Side-chain swaps in a nanobody against a PIN domain protein

The surface this nanobody covered was a patchwork of helices, short stretches of strand and loops, with charged side chains scattered among hydrophobic ones. It belonged to a PIN domain-containing protein from Bifidobacteriaceae. All the structures and binding changes here were computed from predicted interfaces, not measured.

Target sequence: MLSVFLDANVIYSITLTDVLLTLAEHDLFLPLWSPNVLQEAQEAASRTLPDAAQQAFRKRLIMMDQAFPESSIHVEESEWSQFDLPDPDDRHVLAAAAQGKADALATRNIKDFPQKLLDSFSIQVITPDDLLCVLLRRNPEATASAIRELIDSRHRPPINIPDFAKRLERSGATQFAAAIAHIRQPLGNHSYFDQ

Starting nanobody: EVQLVESGGGLVQPGGSLRLSCAASGFIIELQVMSWVRQAPGKGLEWIGRIDPDGATYYNPSLESLVTISRDNSKNTLYLQMNSLRAEDTATYYCARNPPTTSPVPDFDMEYWGQGTTVTVSS

Folding the sequences together gives this model.
Amino acid sequence: MLSVFLDANVIYSITLTDVLLTLAEHDLFLPLWSPNVLQEAQEAASRTLPDAAQQAFRKRLIMMDQAFPESSIHVEESEWSQFDLPDPDDRHVLAAAAQGKADALATRNIKDFPQKLLDSFSIQVITPDDLLCVLLRRNPEATASAIRELIDSRHRPPINIPDFAKRLERSGATQFAAAIAHIRQPLGNHSYFDQ
Amino acid sequence: EVQLVESGGGLVQPGGSLRLSCAASGFIIELQVMSWVRQAPGKGLEWIGRIDPDGATYYNPSLESLVTISRDNSKNTLYLQMNSLRAEDTATYYCARNPPTTSPVPDFDMEYWGQGTTVTVSS
């Protein structure tokens, strides 16, 4: 089972995080984060979202920690001051991923984490889109079932597969969005997503 | 401690087929962009193709009908299947790890290279 540390820019995306944590609830991978990346995501929300959405986002982060209590990796500032990254603001991410023994670091900004530097920590940098495609390829039916559950749980308002795929595309998960659209096509049977 | 070790090269007759292997250590091959490259005697590097983490493959258009890239993630191994070999396919074949990329166009900014395995196509 892959363990994957989630960078703040992934956690900030509601659509990416909904999918990823739904897959994690189905034991398809182990998500990791830290209080520091949650705080970073909340600070980004404070600069970009209206007040009501900021409060909803904060509540969401609390619920994530409650649902996945073993996913939070705590590191001290003294532990990341030792790392030699080009951007000091990324040191806490690497320190938490290394302490959590993550197999991979998922980020939308892959250039912020040069792979050659992360090799010494045995951590591989991956985009969220590539991660989702890897998880789908490993367990196609389990992943499709998890996505159906996520979509079917949406009641305010309900969403269908084409509209959910558009949200994934806007979040940068373009390859995964295309793959999800193909999974929902039954041949003479009822649709997996017409519940 | 990243290592790439190619094997499976040797002498093969024209029209034959060959599968090259690249054993990776120090990283999870499934999570990386991996390429095959060759260099014929006295010539420059020629990109053969790549496989991305999602399993998608991309090939040099001039070789697309002749080669197939695959991997066995449980063995952490990359493969190059070559068919209908001709004398012009005589080369040293390398596997290489690319940096993470979203670009559809290959470049030769490879992070690590293997030492290569030599294929000779001769009667």

Residues are numbered sequentially along each chain, not by an antibody scheme. All three of the nanobody's binding loops, CDR1, CDR2 and CDR3, touched the target. Each swap was made in the best design so far and compared with it.

Let's talk about Thr102Asp, in CDR3. It left predicted binding about the same and was not kept. Neither threonine nor aspartate made steady contact with the target, so the added charge apparently had little to act on.

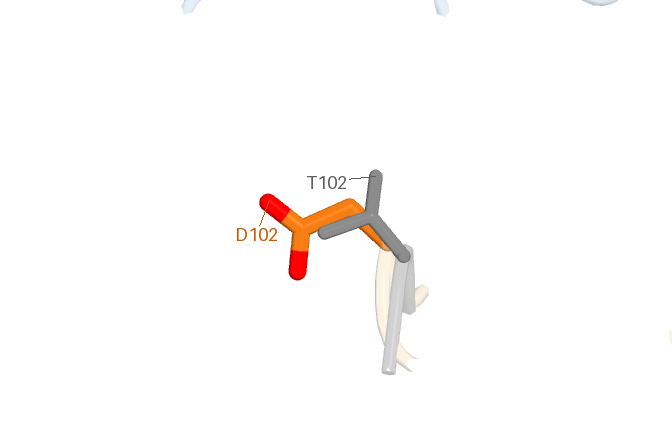
Thr102Asp, with the old side chain gray and the new one orange; target residues, blue in the close-ups, are too distant to be drawn here. Here and below, any dashes link polar atoms that lie close in one sampled model; a bond that most other predictions lack is treated as absent in the text.

Binding was evaluated for Ile28Gln, in CDR1, which neither helped nor hurt in the model. Glutamine kept the backbone hydrogen bond to the target's Gln124, but lost isoleucine's packing against target Asp103. The binder's Tyr112 also lost its hydrogen bond to target Asp119. Neither lost contact seemed essential, and isoleucine stayed.

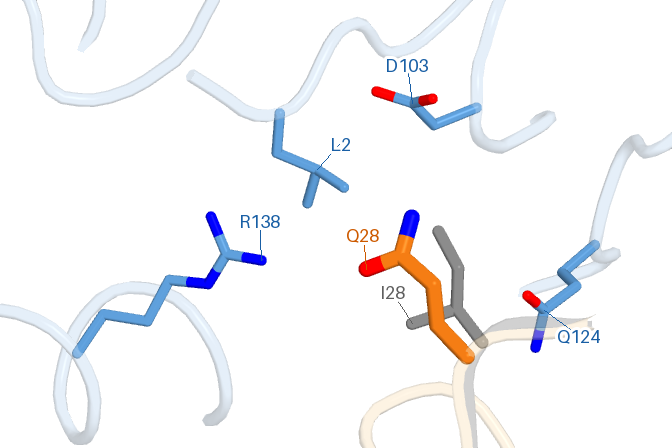
Ile28Gln with target residues Leu2, Asp103, Gln124 and Arg138.

Here's my read on Glu30Asn, also in CDR1: a large loss in predicted affinity. Glutamate had rested against the target's Val134 and Arg138, forming a salt bridge with the arginine. Asparagine is shorter and neutral, which may be why the nanobody could no longer be placed reliably.

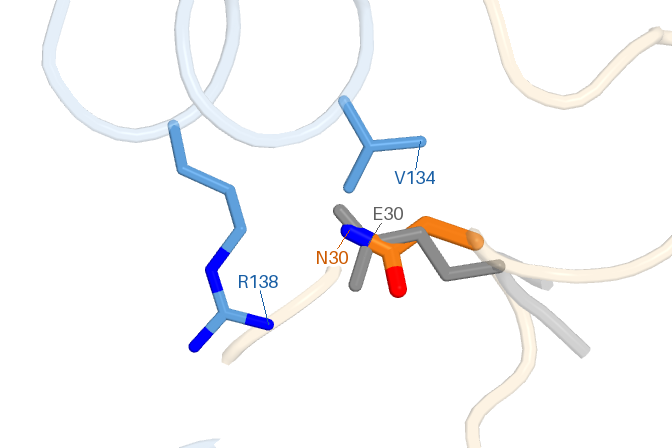
Glu30Asn beside the target's Val134 and Arg138.

Next came Pro53Glu, in CDR2. It hurt predicted binding badly. Proline had sat against the target's Asp130, whereas the variant had no dependable binding position. Putting two acids together may have contributed, as may losing the ring that restrains proline's backbone.

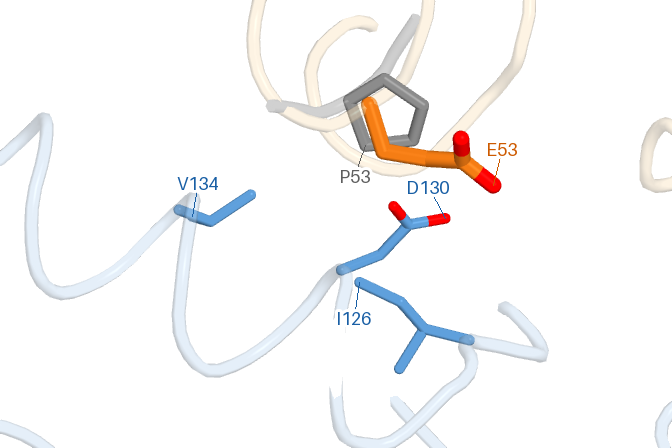
Pro53Glu laid onto the earlier design's pose, with target Ile126, Asp130 and Val134.

Binding was computed for Arg97Lys, in CDR3, and came out far worse. Arginine had formed a salt bridge with the target's Asp119, and with lysine the model was unsure how the proteins met. Since the charge was unchanged, arginine's longer reach and broad, hydrogen-bonding tip probably mattered.

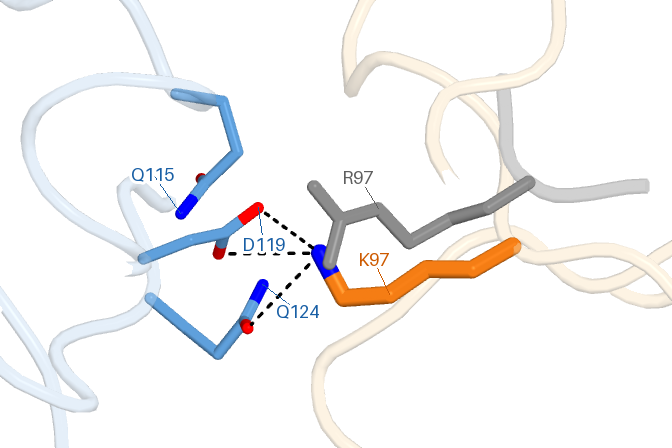
Arg97Lys with the target's Gln115, Asp119 and Gln124.

My read on Arg97Asn was a steep drop in expected affinity. Again, no convincing complex emerged. Asparagine has neither the charge nor the length to reproduce the salt bridge to target Asp119, a plausible reason for the loss.

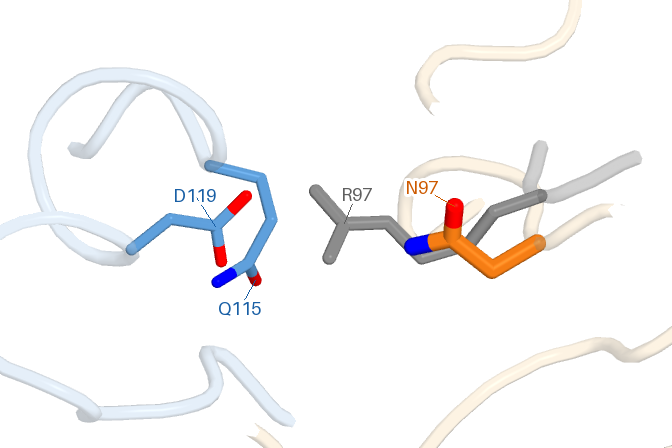
Arg97Asn near target residues Gln115 and Asp119.

Let's turn to Glu111Asp, in CDR3. It helped predicted binding and became the best design so far. The shorter acid still leaned on the target's Lys116, but gave up a backbone hydrogen bond to it and contact with target Gln115. Elsewhere in the binder, Tyr112 lost its hydrogen bond to target Asp119, while Pro100 gained packing against target Val125. Perhaps the loop settled better, though the contacts alone did not clearly explain the gain.

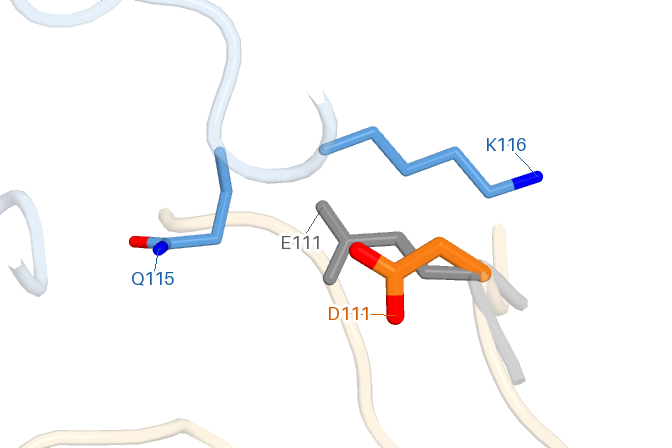
Glu111Asp alongside the target's Gln115 and Lys116.

With Asp111 carried forward, binding was evaluated for Glu30Val, which hurt it severely in the model. The nanobody's placement became uncertain. Valine might seem a match for the target's Val134, but it is short and cannot replace glutamate's salt bridge to target Arg138.

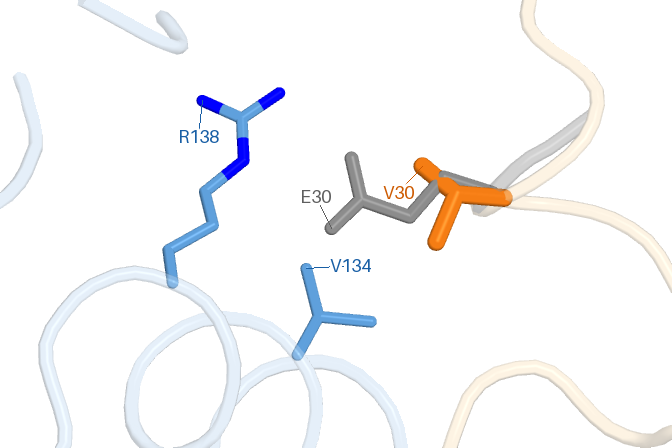
Glu30Val overlaid on the earlier design's pose, with target Val134 and Arg138.

For Glu30Trp, the prediction was a loss in affinity. Tryptophan kept contact with the target's Val134 and Arg138 and reached its Leu2, but the salt bridge was gone. The binder's Ile28 and Asp54 gained contacts with target Asp103 and Arg137, respectively, while its Leu31 and Pro53 came away from target Val134 and Asp130. Bulk seemed to make up only partly for the missing charge.

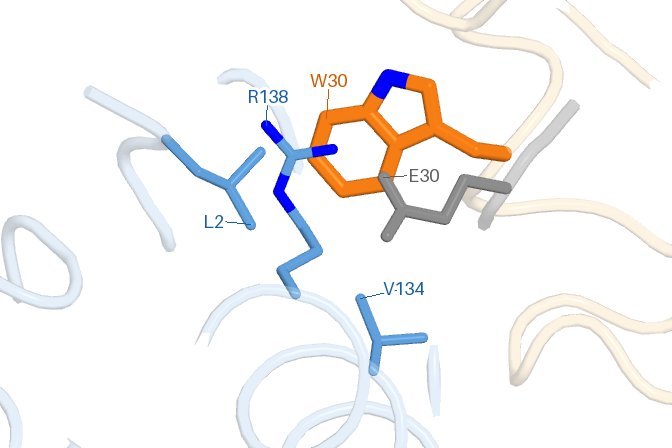
Glu30Trp with target residues Leu2, Val134 and Arg138.

Consider Pro53Arg. It sharply reduced predicted binding. Arginine stayed against the target's Asp130 and even formed a salt bridge with it, but the binder's Asp54 lost contact with target Cys133, and its Pro100 with target Gln115 and Val125. Both charges had now fared badly here, suggesting that proline's compact, rigid shape was what counted.

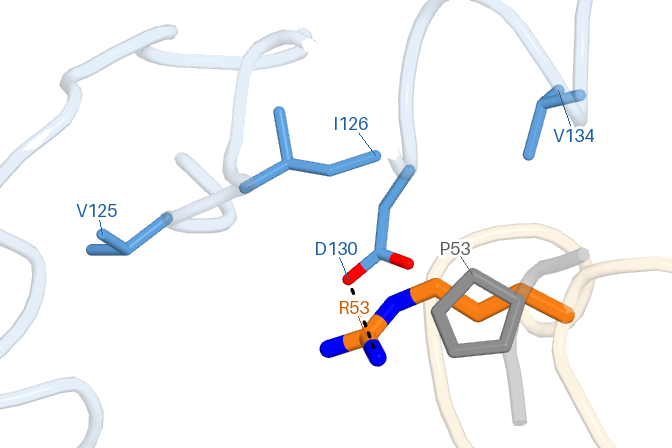
Pro53Arg with the target's Val125, Ile126, Asp130 and Val134.

Binding was computed again for Glu30Asn, now alongside Asp111, and it fell steeply. As before, glutamate's packing and its salt bridge to target Arg138 gave way to an uncertain arrangement. The change in CDR3 had evidently not made Glu30 dispensable.

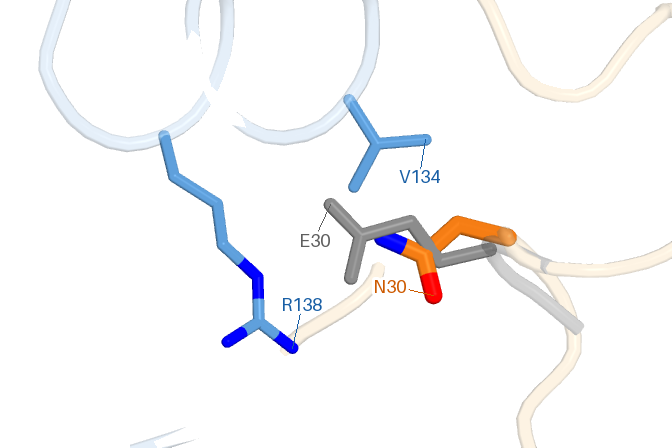
Glu30Asn placed on the earlier design's pose, beside target Val134 and Arg138.

Here's my read on Phe27Val, in CDR1: lower predicted affinity. Both side chains only grazed the target's Gln124, and the binder's Ile28 gained packing against target Asp103, so the contacts did not explain the loss. The aromatic ring may have helped support the loop.

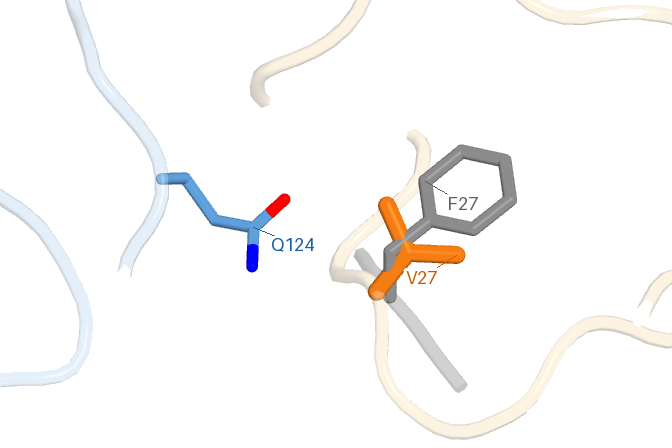
Phe27Val next to the target's Gln124.

Let's talk about Asp54Ser, in CDR2. It improved modelled binding and joined Asp111 in the best design so far. Aspartate had touched the target's Cys133 while sitting close to another negative charge, target Asp130. Serine kept the cysteine contact and added a hydrogen bond to target Gln175. Both the new bond and the relief from repulsion probably helped.

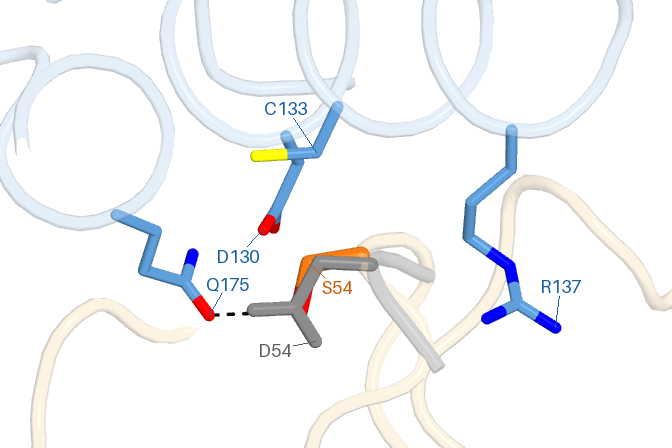
Asp54Ser among target residues Asp130, Cys133, Arg137 and Gln175.

Binding was evaluated for Ser103Gly, in CDR3, which helped in the model and was also carried forward. Neither residue touched the target consistently, but the binder's neighbouring Thr102 now packed against target Ile110. Glycine allows backbone angles that other residues resist, so it may have let the loop bend toward that surface.

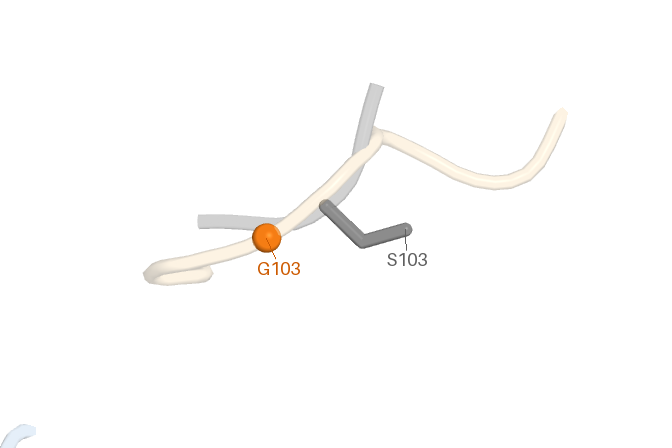
Ser103Gly, with no target residue near enough to be drawn.

My read on Arg97Lys in this updated design was a loss in expected affinity. This time lysine held the salt bridge to target Asp119, and the binder's Tyr112 regained its hydrogen bond there. However, the binder's Asp111 ended up near that same acid and lost its backbone hydrogen bond to target Lys116, which had reappeared in the best design so far. Keeping the charge apparently did not preserve the surrounding geometry.

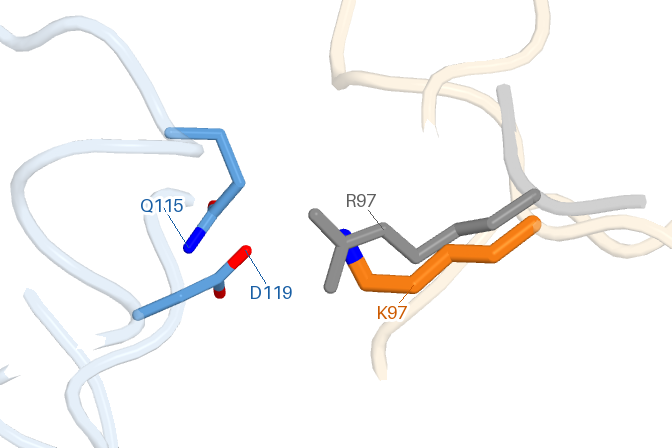
Arg97Lys beside target Gln115 and Asp119.

Then there was Ser54Val. It hurt predicted binding. Valine still touched the target's Cys133, but had no hydroxyl to bond with target Gln175, and the binder's Pro100 lost a contact with target Ile110. This suggested that serine offered more than simply being uncharged.

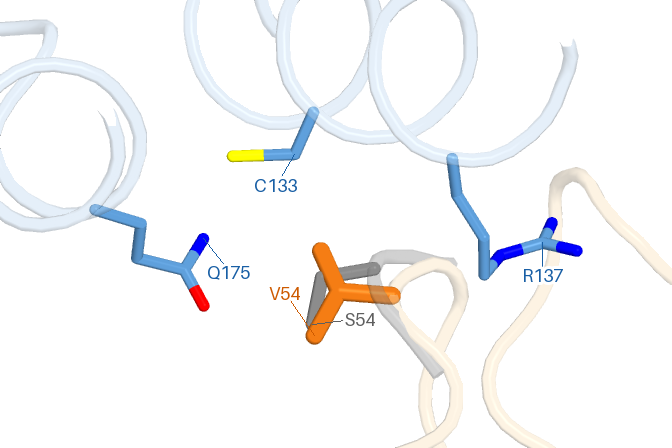
Ser54Val with the target's Cys133, Arg137 and Gln175.

Binding was computed for Phe27Leu, which weakened it. In the best design so far, phenylalanine lay against the target's Gln124, whereas leucine made no lasting target contact. The binder's Ile28 also lost its backbone hydrogen bond to that glutamine, and its Pro100 left target Ile110. As with valine, a smaller hydrophobic side chain seemed unable to stand in for the ring.

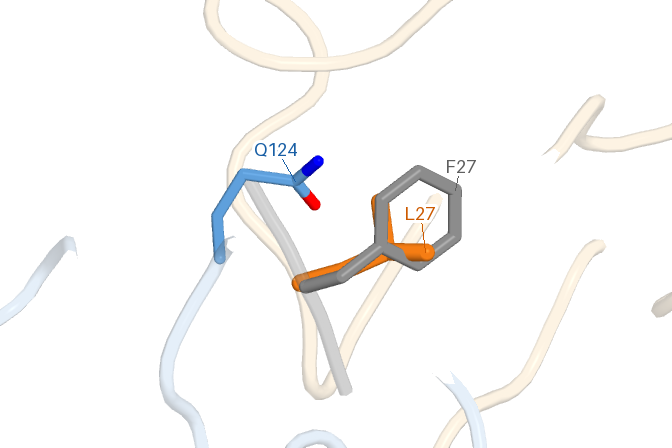
Phe27Leu near target residue Gln124.

The best design overall combined Asp54Ser, Ser103Gly and Glu111Asp. Its predicted binding was far better than the starting nanobody's, and its interface was modelled with confidence.

Final nanobody: EVQLVESGGGLVQPGGSLRLSCAASGFIIELQVMSWVRQAPGKGLEWIGRIDPSGATYYNPSLESLVTISRDNSKNTLYLQMNSLRAEDTATYYCARNPPTTGPVPDFDMDYWGQGTTVTVSS

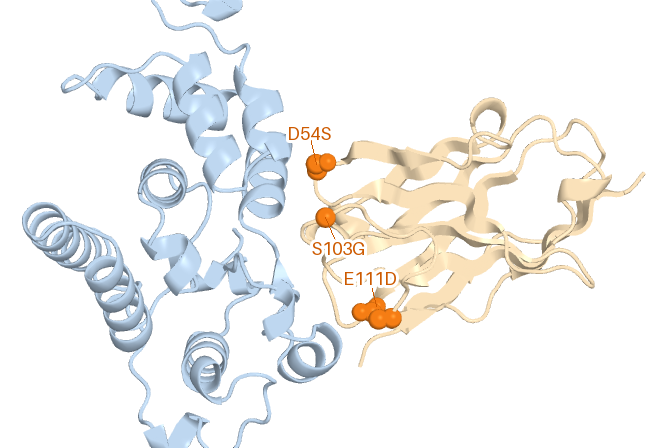
The whole final complex, with the target pale blue, the binder pale orange and the side chains that differ from the start as orange spheres.

So what did this target want from a binder? The predictions favored two charged anchors: Glu30 paired with the target's Arg138, and Arg97 with its Asp119. In CDR1 they also preferred aromatic Phe27 against target Gln124. The binder's Leu31, never swapped, nestled against the target's Leu2, Gln124, Ile126 and Val134. In CDR2 they favored proline at 53 and a small, neutral hydrogen-bonding residue at 54, within reach of target Gln175. In CDR3 they preferred the shorter acid at 111, beside target Lys116, and glycine at 103, with Pro100 and Thr102 meeting target Ile110.

The predictions argued against removing the charge at binder position 30, replacing Arg97 even with lysine, shrinking Phe27, putting a long charged side chain at 53, or using aspartate or valine at 54. In these models, even a new salt bridge was a poor trade when packing elsewhere came apart.